Substitutions in a nanobody against isochorismate pyruvate lyase

Target, isochorismate pyruvate lyase from Krasilnikovia cinnamomea: MTERSEGTPGRHSVTGNVGPGYAQGEIDRMRNRIDELDEQIVALLAERTAAVRILTEHKTDEAAVRSPDRVRAVLARVEMLAERHGMPPRIARETYRALIEELTAMQLVRLARRRGTPV

Starting nanobody, numbered sequentially rather than by an antibody scheme: EVQLVESGGGLVQAGGSLRLSCAASGFTVSSYPMYWYRQAPGKEREWVAAILVLGTTLYADSVKGRFTISRDNSKNTVYLQMNSLKPEDTAVYYCNVERPLRGVRFDDYWGQGTQVTVSS

Modelled complex:
Amino acid sequence: MTERSEGTPGRHSVTGNVGPGYAQGEIDRMRNRIDELDEQIVALLAERTAAVRILTEHKTDEAAVRSPDRVRAVLARVEMLAERHGMPPRIARETYRALIEELTAMQLVRLARRRGTPV
Amino acid sequence: EVQLVESGGGLVQAGGSLRLSCAASGFTVSSYPMYWYRQAPGKEREWVAAILVLGTTLYADSVKGRFTISRDNSKNTVYLQMNSLKPEDTAVYYCNVERPLRGVRFDDYWGQGTQVTVSS
Repeated sequence: MTERSEGTPGRHSVTGNVGPGYAQGEIDRMRNRIDELDEQIVALLAERTAAVRILTEHKTDEAAVRSPDRVRAVLARVEMLAERHGMPPRIARETYRALIEELTAMQLVRLARRRGTPV
Repeated sequence: EVQLVESGGGLVQAGGSLRLSCAASGFTVSSYPMYWYRQAPGKEREWVAAILVLGTTLYADSVKGRFTISRDNSKNTVYLQMNSLKPEDTAVYYCNVERPLRGVRFDDYWGQGTQVTVSS
């Protein structure tokens, strides 16, 4: 009984590697890969959040925080990046819409605290 | 719980160097972005430097090339190496970390500050 390397599923005979346990093994392997990617994604989101915090130090009012022209530019850019990387642009756009919405809320809280308004 | 204690400030001649330390307790310095701020008399507190979770460092334009932020995870300590000091760098220097709360709210944690005085 020789266990197969999990890195080479295409080398297995279909009859030798087909069954409920084999399909669940592939699902588990891909879920582990997704968990690893999520670690990297959240770390990068944390870095982006820190940069936005720093930018907020230079904003003086709510209009500067909301900046609809800047939001449109960021969304357009991430759609272009999605195309460049071969992923659906809508996934990137809607992910960043939610991200920008939450980061805008964070910035408004920070602005209010700086101006002495309870939040 | 969370505490930040700055040290290493002092009086130095222009062109000199100092290294500030921020000893942290109640959390791990590598798990959160860590910040240095400073406040000169009669001025608002201003951001100076940051070290992010992945190790990226960021600097205010006024200190870029002269100051270096770093951390030593084994000592749970963040440093600010300040070289080529100018009288304009005279301020109380503060270490800062934020702990996220529910939603986008946060708790701020600041140290007591350490005085840096640069004489001409």

All structures and binding effects described here are computed predictions, not measurements.

1. I need a binder at least as good as the starting design. Does F106E clear that bar? Prediction: No, it falls far short. In the starting design, F106 in CDR3 rests against target V109, R110 and R113, with a backbone hydrogen bond to R113. Glutamate could in principle pair with those arginines, but the mutant cannot be placed reliably on the target. This pose seems to depend on the broad surface of a ring.

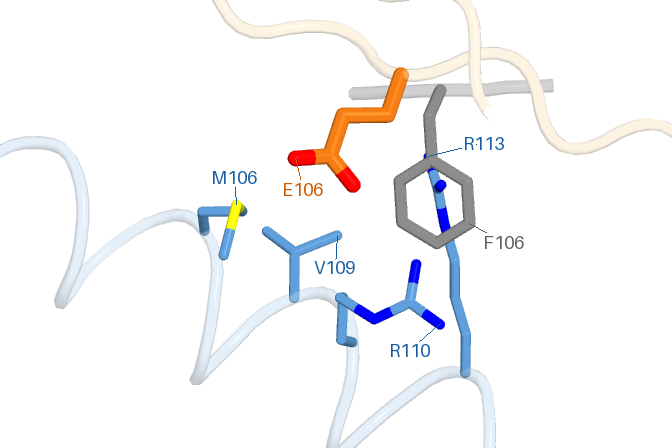
F106E beside target M106, V109, R110 and R113, with the old side chain gray, the new one orange and target residues blue. Here and below, any dashes link polar atoms that lie close in one sampled model; the text counts only contacts that most of the models share.

2. I only have budget for mutants that improve binding. Does L54N qualify? Prediction: It doesn't; binding is about flat. L54 in CDR2 lies against target A43 and E47 and makes a backbone hydrogen bond to E47. Asparagine only grazes A43, while binder P33 loses its packing on target A50 and binder T56 its hydrogen bond to E47. The contacts don't explain why these losses cost so little.

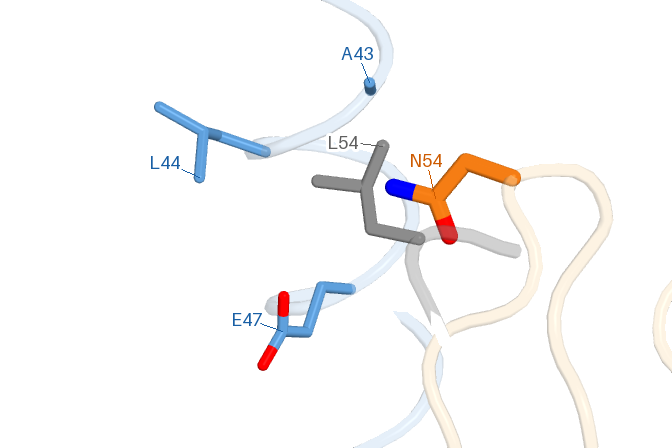
L54N with target A43, L44 and E47.

3. Is binding lost with F106W? Prediction: No, it's preserved at about the same level. Tryptophan covers target V109, R110 and R113 as phenylalanine does, though without the backbone hydrogen bond to R113. Aromatic rings sit well against valine and the flat ends of arginines, and that packing probably matters more here than the bond. With no gain, F106 stays.

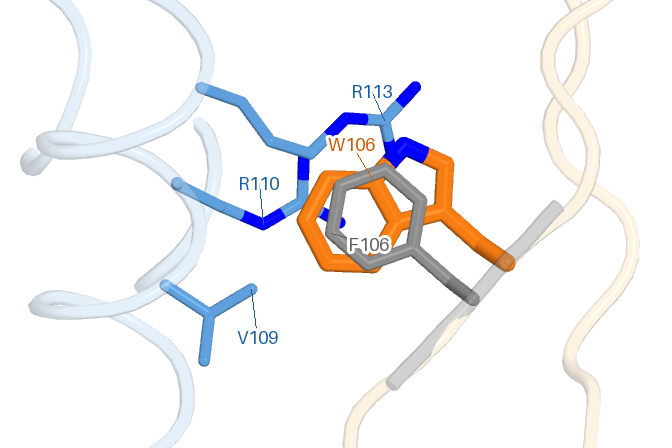
F106W with target V109, R110 and R113.

4. Would Y35H/L52W/L54F tighten or loosen the grip on the target? Prediction: Loosen it greatly. In the running best, Y35 in CDR1 contacts target R53 and I54, while in CDR2, L52 meets target E47 and A50, and L54 meets target A43 and E47. The mutant has no dependable pose. Larger rings may crowd CDR2 against the target helix, but no single substitution can be blamed.

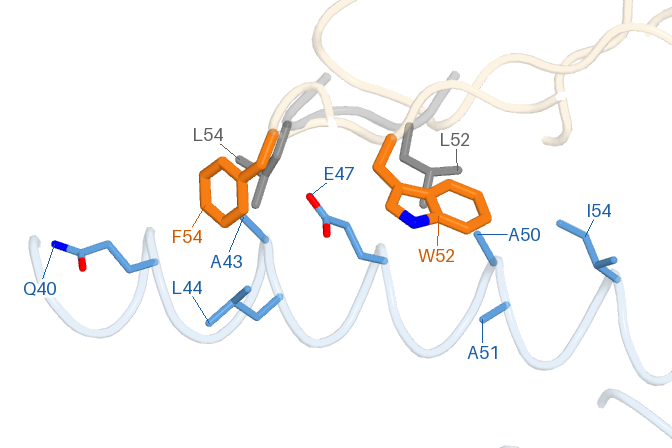
L52W and L54F with target residues including A43, E47, A50 and I54.

5. I need to at least match the running best. Does L52R/G55A manage that? Prediction: No, it misses by a wide margin. Binder L52 sits against target E47 and A50, and binder G55 just brushes E47. Although arginine might pair with that glutamate, no convincing complex emerges. Losing leucine's compact nonpolar surface could be responsible, as could losing glycine's flexibility in CDR2.

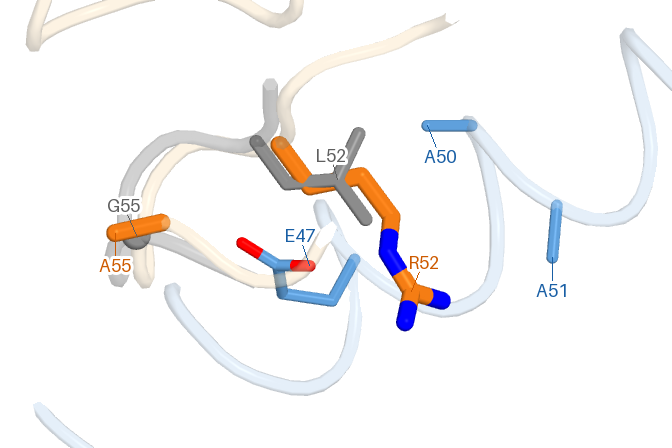
L52R/G55A with target E47, A50 and A51.

6. I can only pay for better binding. Does G55K qualify? Prediction: It doesn't; binding hardly moves. The binder's glycine has only a glancing contact with target E47, and lysine finds no lasting partner, so its positive charge apparently goes unused. The starting design remains the running best.

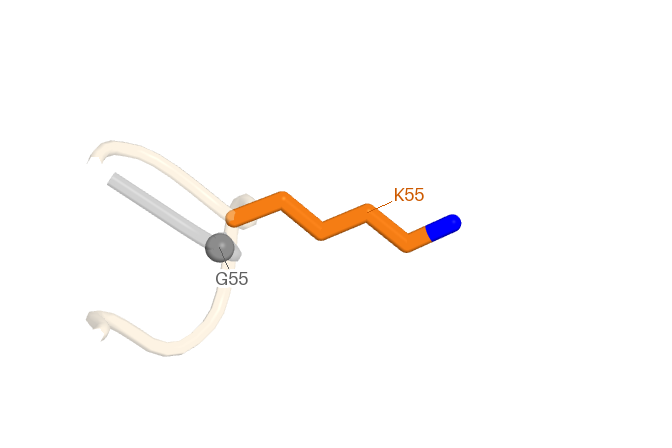
G55K, with no target residue close enough to be drawn.

7. Is binding lost with L58E? Prediction: No, it's essentially preserved. L58 in CDR2 leans on target I54, and glutamate keeps that contact. Its methylene groups can plausibly stand in for part of the leucine, but its charge gains no partner, and the substitution is not kept.

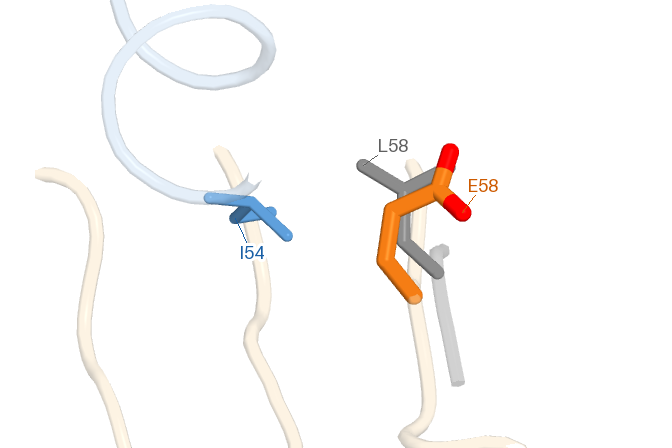
L58E with target I54.

8. Would G55D/F106L tighten or loosen the grip? Prediction: Loosen it severely. Binder G55 lies at the edge of target E47, and binder F106 covers target V109, R110 and R113. The mutant finds no clear position on the target. Aspartate may repel E47, and leucine may be a poor replacement for the ring in this pose, but the effects cannot be separated.

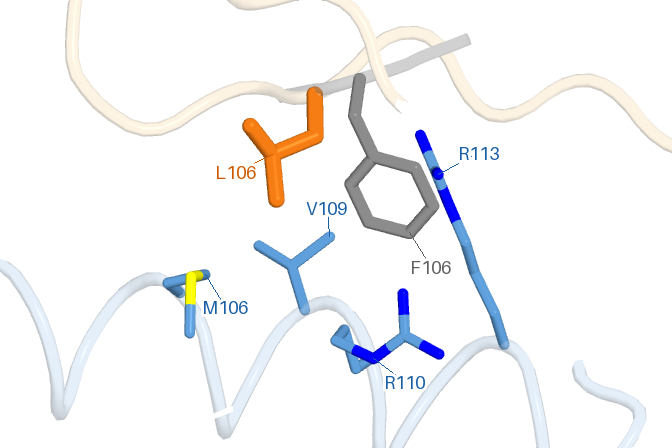
F106L with target M106, V109, R110 and R113.

9. I need a binder no weaker than the running best. Does F106T clear that bar? Prediction: No, it falls short. Phenylalanine's contacts with target V109, R110 and R113 give way to an uncertain pose. Threonine is probably too short to span that patch, consistent with this binding arrangement favoring a large aromatic side chain.

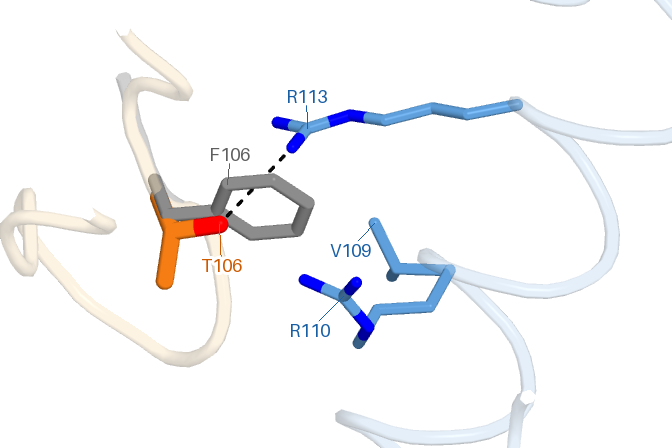
F106T with target V109, R110 and R113.

10. My budget covers only improvements. Does S31N/P33D/R105G qualify? Prediction: It doesn't; binding stays about level. Binder positions 31 in CDR1 and 105 in CDR3 make no persistent target contact before or after. Binder P33 packs against target A50, which aspartate merely skims. Packing on target E47 passes from binder L54 to T56, perhaps an even trade. None of the substitutions is carried forward.

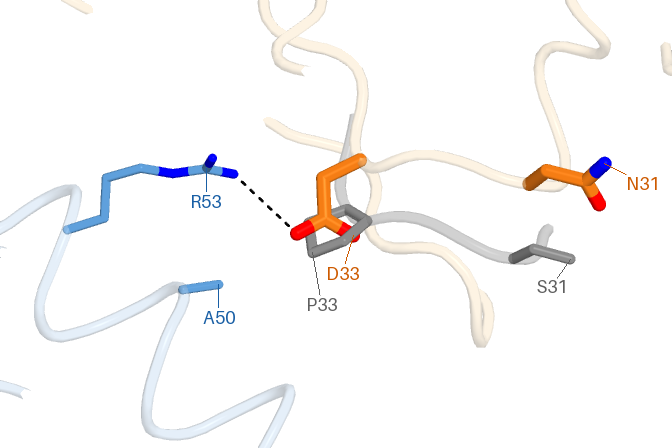
S31N and P33D with target A50 and R53.

11. Is binding lost with V104T? Prediction: Yes, binding declines. V104 in CDR3 nestles against target A105 and M106, whereas the mutant has no trustworthy pose. Threonine has nearly the shape of valine but swaps a methyl for a hydroxyl, which suggests that this spot needs a nonpolar surface.

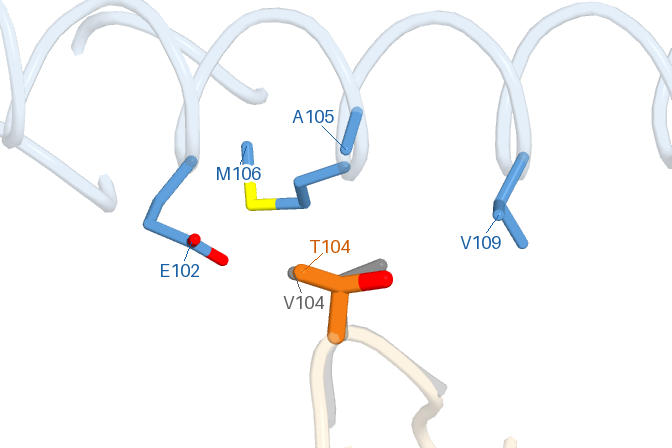
V104T with target E102, A105, M106 and V109.

12. Would Y35Q tighten or loosen the grip? Prediction: Tighten it. Y35 in CDR1 presses on target R53 and I54; glutamine keeps only I54, and the pose shifts. Binder Y37 loses its hydrogen bonds to target R53 and E57, and binder N96 its bond to R53. In exchange, binder L52 reaches target A51, and binder V53 and G55 gain backbone hydrogen bonds to target E47. Removing the bulky ring may let CDR2 settle more closely around that glutamate. This mutant becomes the running best.

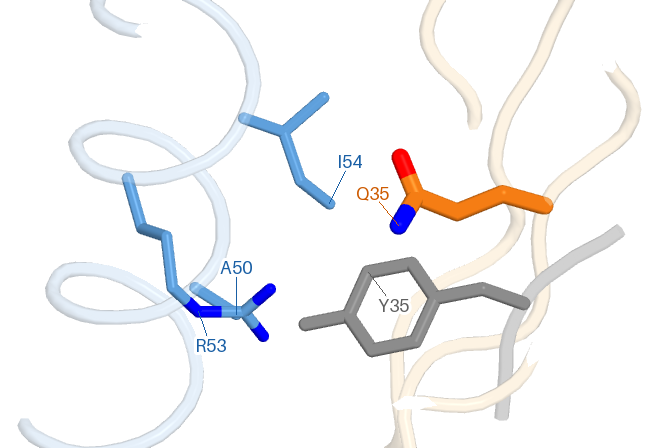
Y35Q with target A50, R53 and I54.

13. I need to at least equal the new running best. Does adding L54F clear that bar? Prediction: No, it comes in below. Like leucine, phenylalanine contacts target A43, L44 and E47 and keeps the backbone hydrogen bond to E47. However, binder G55 and T56 lose their backbone bonds to E47, and binder L52 comes off target A50. The ring seems to fit at its neighbors' expense.

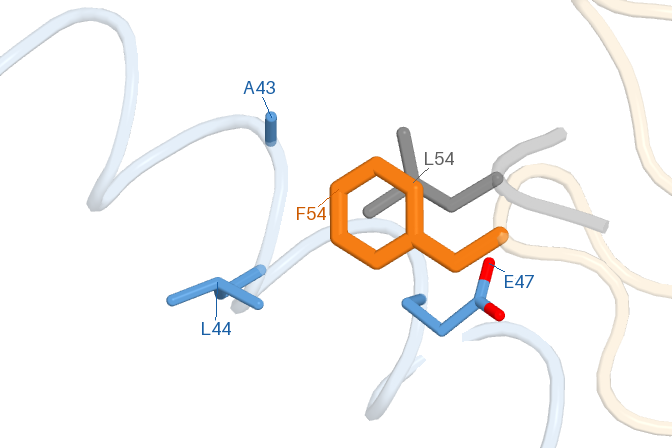
L54F with target A43, L44 and E47.

14. I only have budget for mutants that improve binding. Does R105L/F106E qualify? Prediction: It qualifies; binding goes up. In the shifted pose, binder F106 lies against target R53 and M106, and its replacement forms a salt bridge with target R110. Binder R105 has no stable contact, while leucine there lightly touches target R113. Binder Y59 also gains a backbone hydrogen bond to target K59. F106E alone is very damaging in the starting design, so the new pose, the neighboring leucine or both may account for the reversal. Both substitutions join Y35Q in the running best.

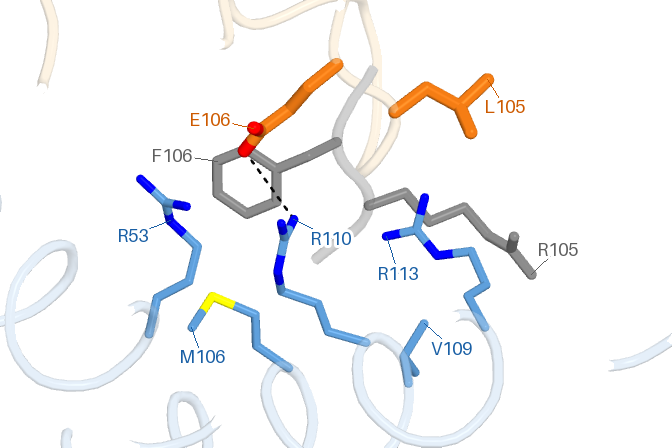
R105L/F106E with target R53, M106, V109, R110 and R113.

15. Is binding lost with P33Q/L54Y/L58V? Prediction: Yes, it declines steeply. Binder P33 only skims target A50, R53 and I54, and glutamine packs against I54, as binder L52 now does too. But L54Y gives up target L44 while keeping A43 and E47, and L58V gives up target A51 while keeping I54. The hydrogen bond from binder Y37 to target H58 and the salt bridge from binder E106 to target R110 also vanish. These losses plausibly outweigh the gains, though each substitution's share is unknown.

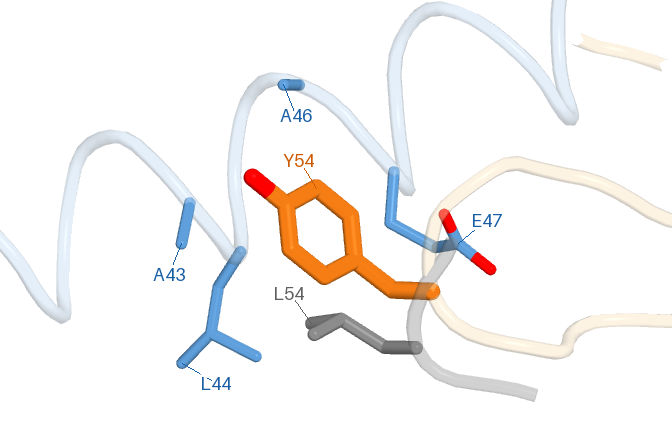
L54Y with target A43, L44, A46 and E47.

16. Would L58F/Y59F/E98K tighten or loosen the grip? Prediction: Tighten it. In CDR2, F58 keeps leucine's contacts with target A51 and I54, and F59 keeps the backbone hydrogen bond to target K59. In CDR3, E98 forms salt bridges with target R53 and R110 but sits near the like charge of target E57; lysine only grazes R53. Binder E106 also loses its bridge to R110, and binder T56 its packing on target E47. Relief of repulsion or fuller packing by F58 might compensate, but the contacts alone don't explain the gain. All three substitutions enter the running best.

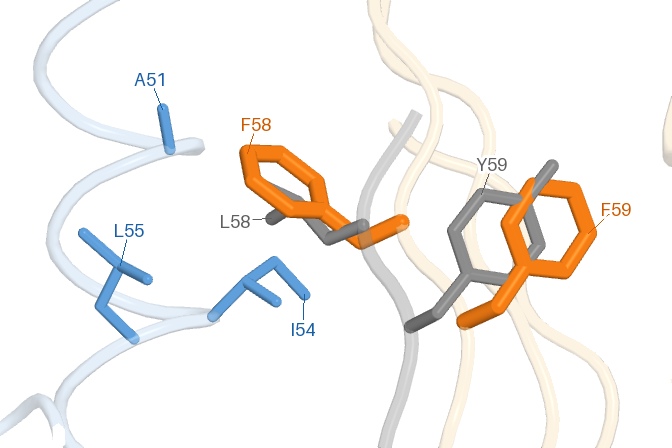
L58F and Y59F with target A51, I54 and L55.

17. I need a binder at least as good as the running best. Does P33L/L54N clear that bar? Prediction: No, it falls far below. Binder P33 scarcely reaches target A50, while binder L54 rests on target L44 and E47, with a backbone hydrogen bond to E47. The mutant yields no reliable complex. L54N alone is tolerated in the starting design, so the shifted pose may depend more on that leucine, or P33L may do the damage.

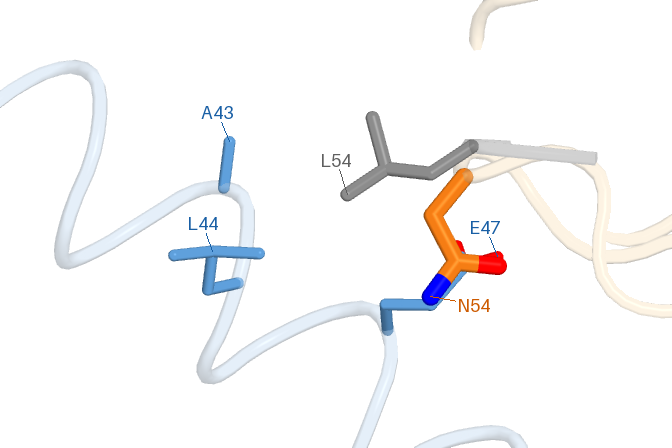
L54N with target A43, L44 and E47, the mutant laid onto the earlier design's pose.

18. Only stronger binders fit my budget. Does L52S/F59L qualify? Prediction: It doesn't; binding drops sharply. Binder L52 covers target E47, A50 and A51, and binder F59 makes a backbone hydrogen bond to target K59. The mutant cannot be positioned with confidence. Small, polar serine would likely leave the target's alanines uncovered, though F59L may contribute too. Neither is kept.

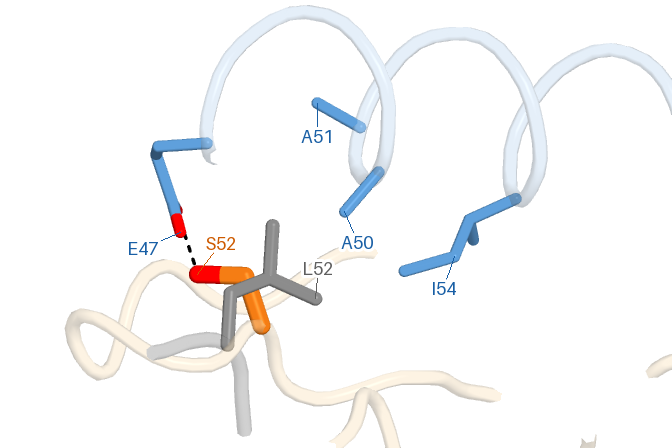
L52S with target E47, A50, A51 and I54.

The best design overall is mutant 16, which carries Y35Q/L58F/Y59F/E98K/R105L/F106E. It is predicted to bind far better than the starting nanobody, with moderate confidence in the modelled interface.

Final sequence: EVQLVESGGGLVQAGGSLRLSCAASGFTVSSYPMQWYRQAPGKEREWVAAILVLGTTFFADSVKGRFTISRDNSKNTVYLQMNSLKPEDTAVYYCNVKRPLRGVLEDDYWGQGTQVTVSS

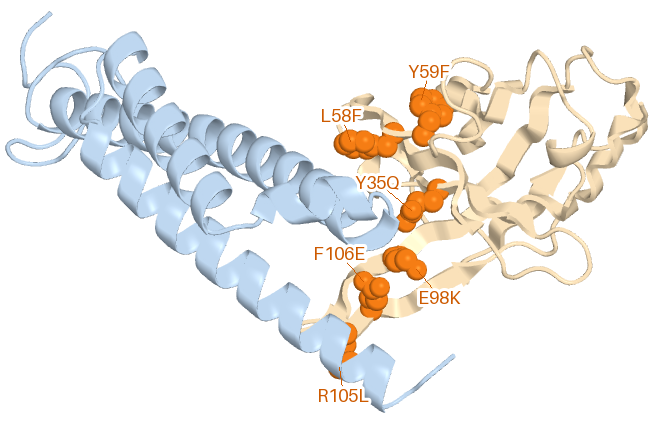
The whole final complex, with the target pale blue, the binder pale orange and side chains that differ from the start as orange spheres.

What does this target want from a binder? The predictions favor a CDR2 that surrounds target E47, with backbone hydrogen bonds from binder V53, L54, G55 and T56 and a side-chain bond from T56. Nonpolar packing flanks this network: binder L52 on target A50 and A51, binder L54 on target L44, and binder F58 on target A51 and I54. Farther along, binder Y37 hydrogen-bonds to target H58, binder W47 lies across target I54, H58 and K59, and binder F59 and D61 hold K59 through a backbone bond and a salt bridge, respectively.

They also favor glutamine over tyrosine at binder position 35, and nonpolar valine at 104, which ends up against target M106, V109 and R110. The preference at binder position 106 depends on context. A large aromatic suits the starting pose, while glutamate, introduced with L105 after the shift, finishes paired with target R53. Binder F58, F59 and K98 are supported only as a set.

The predictions argue against threonine at binder position 104 and aromatic rings at 54. They also discourage replacing binder L52, although its bulky, charged and small polar replacements all come with other substitutions. Charges that find no partner, as in G55K and L58E, bring no expected gain in binding.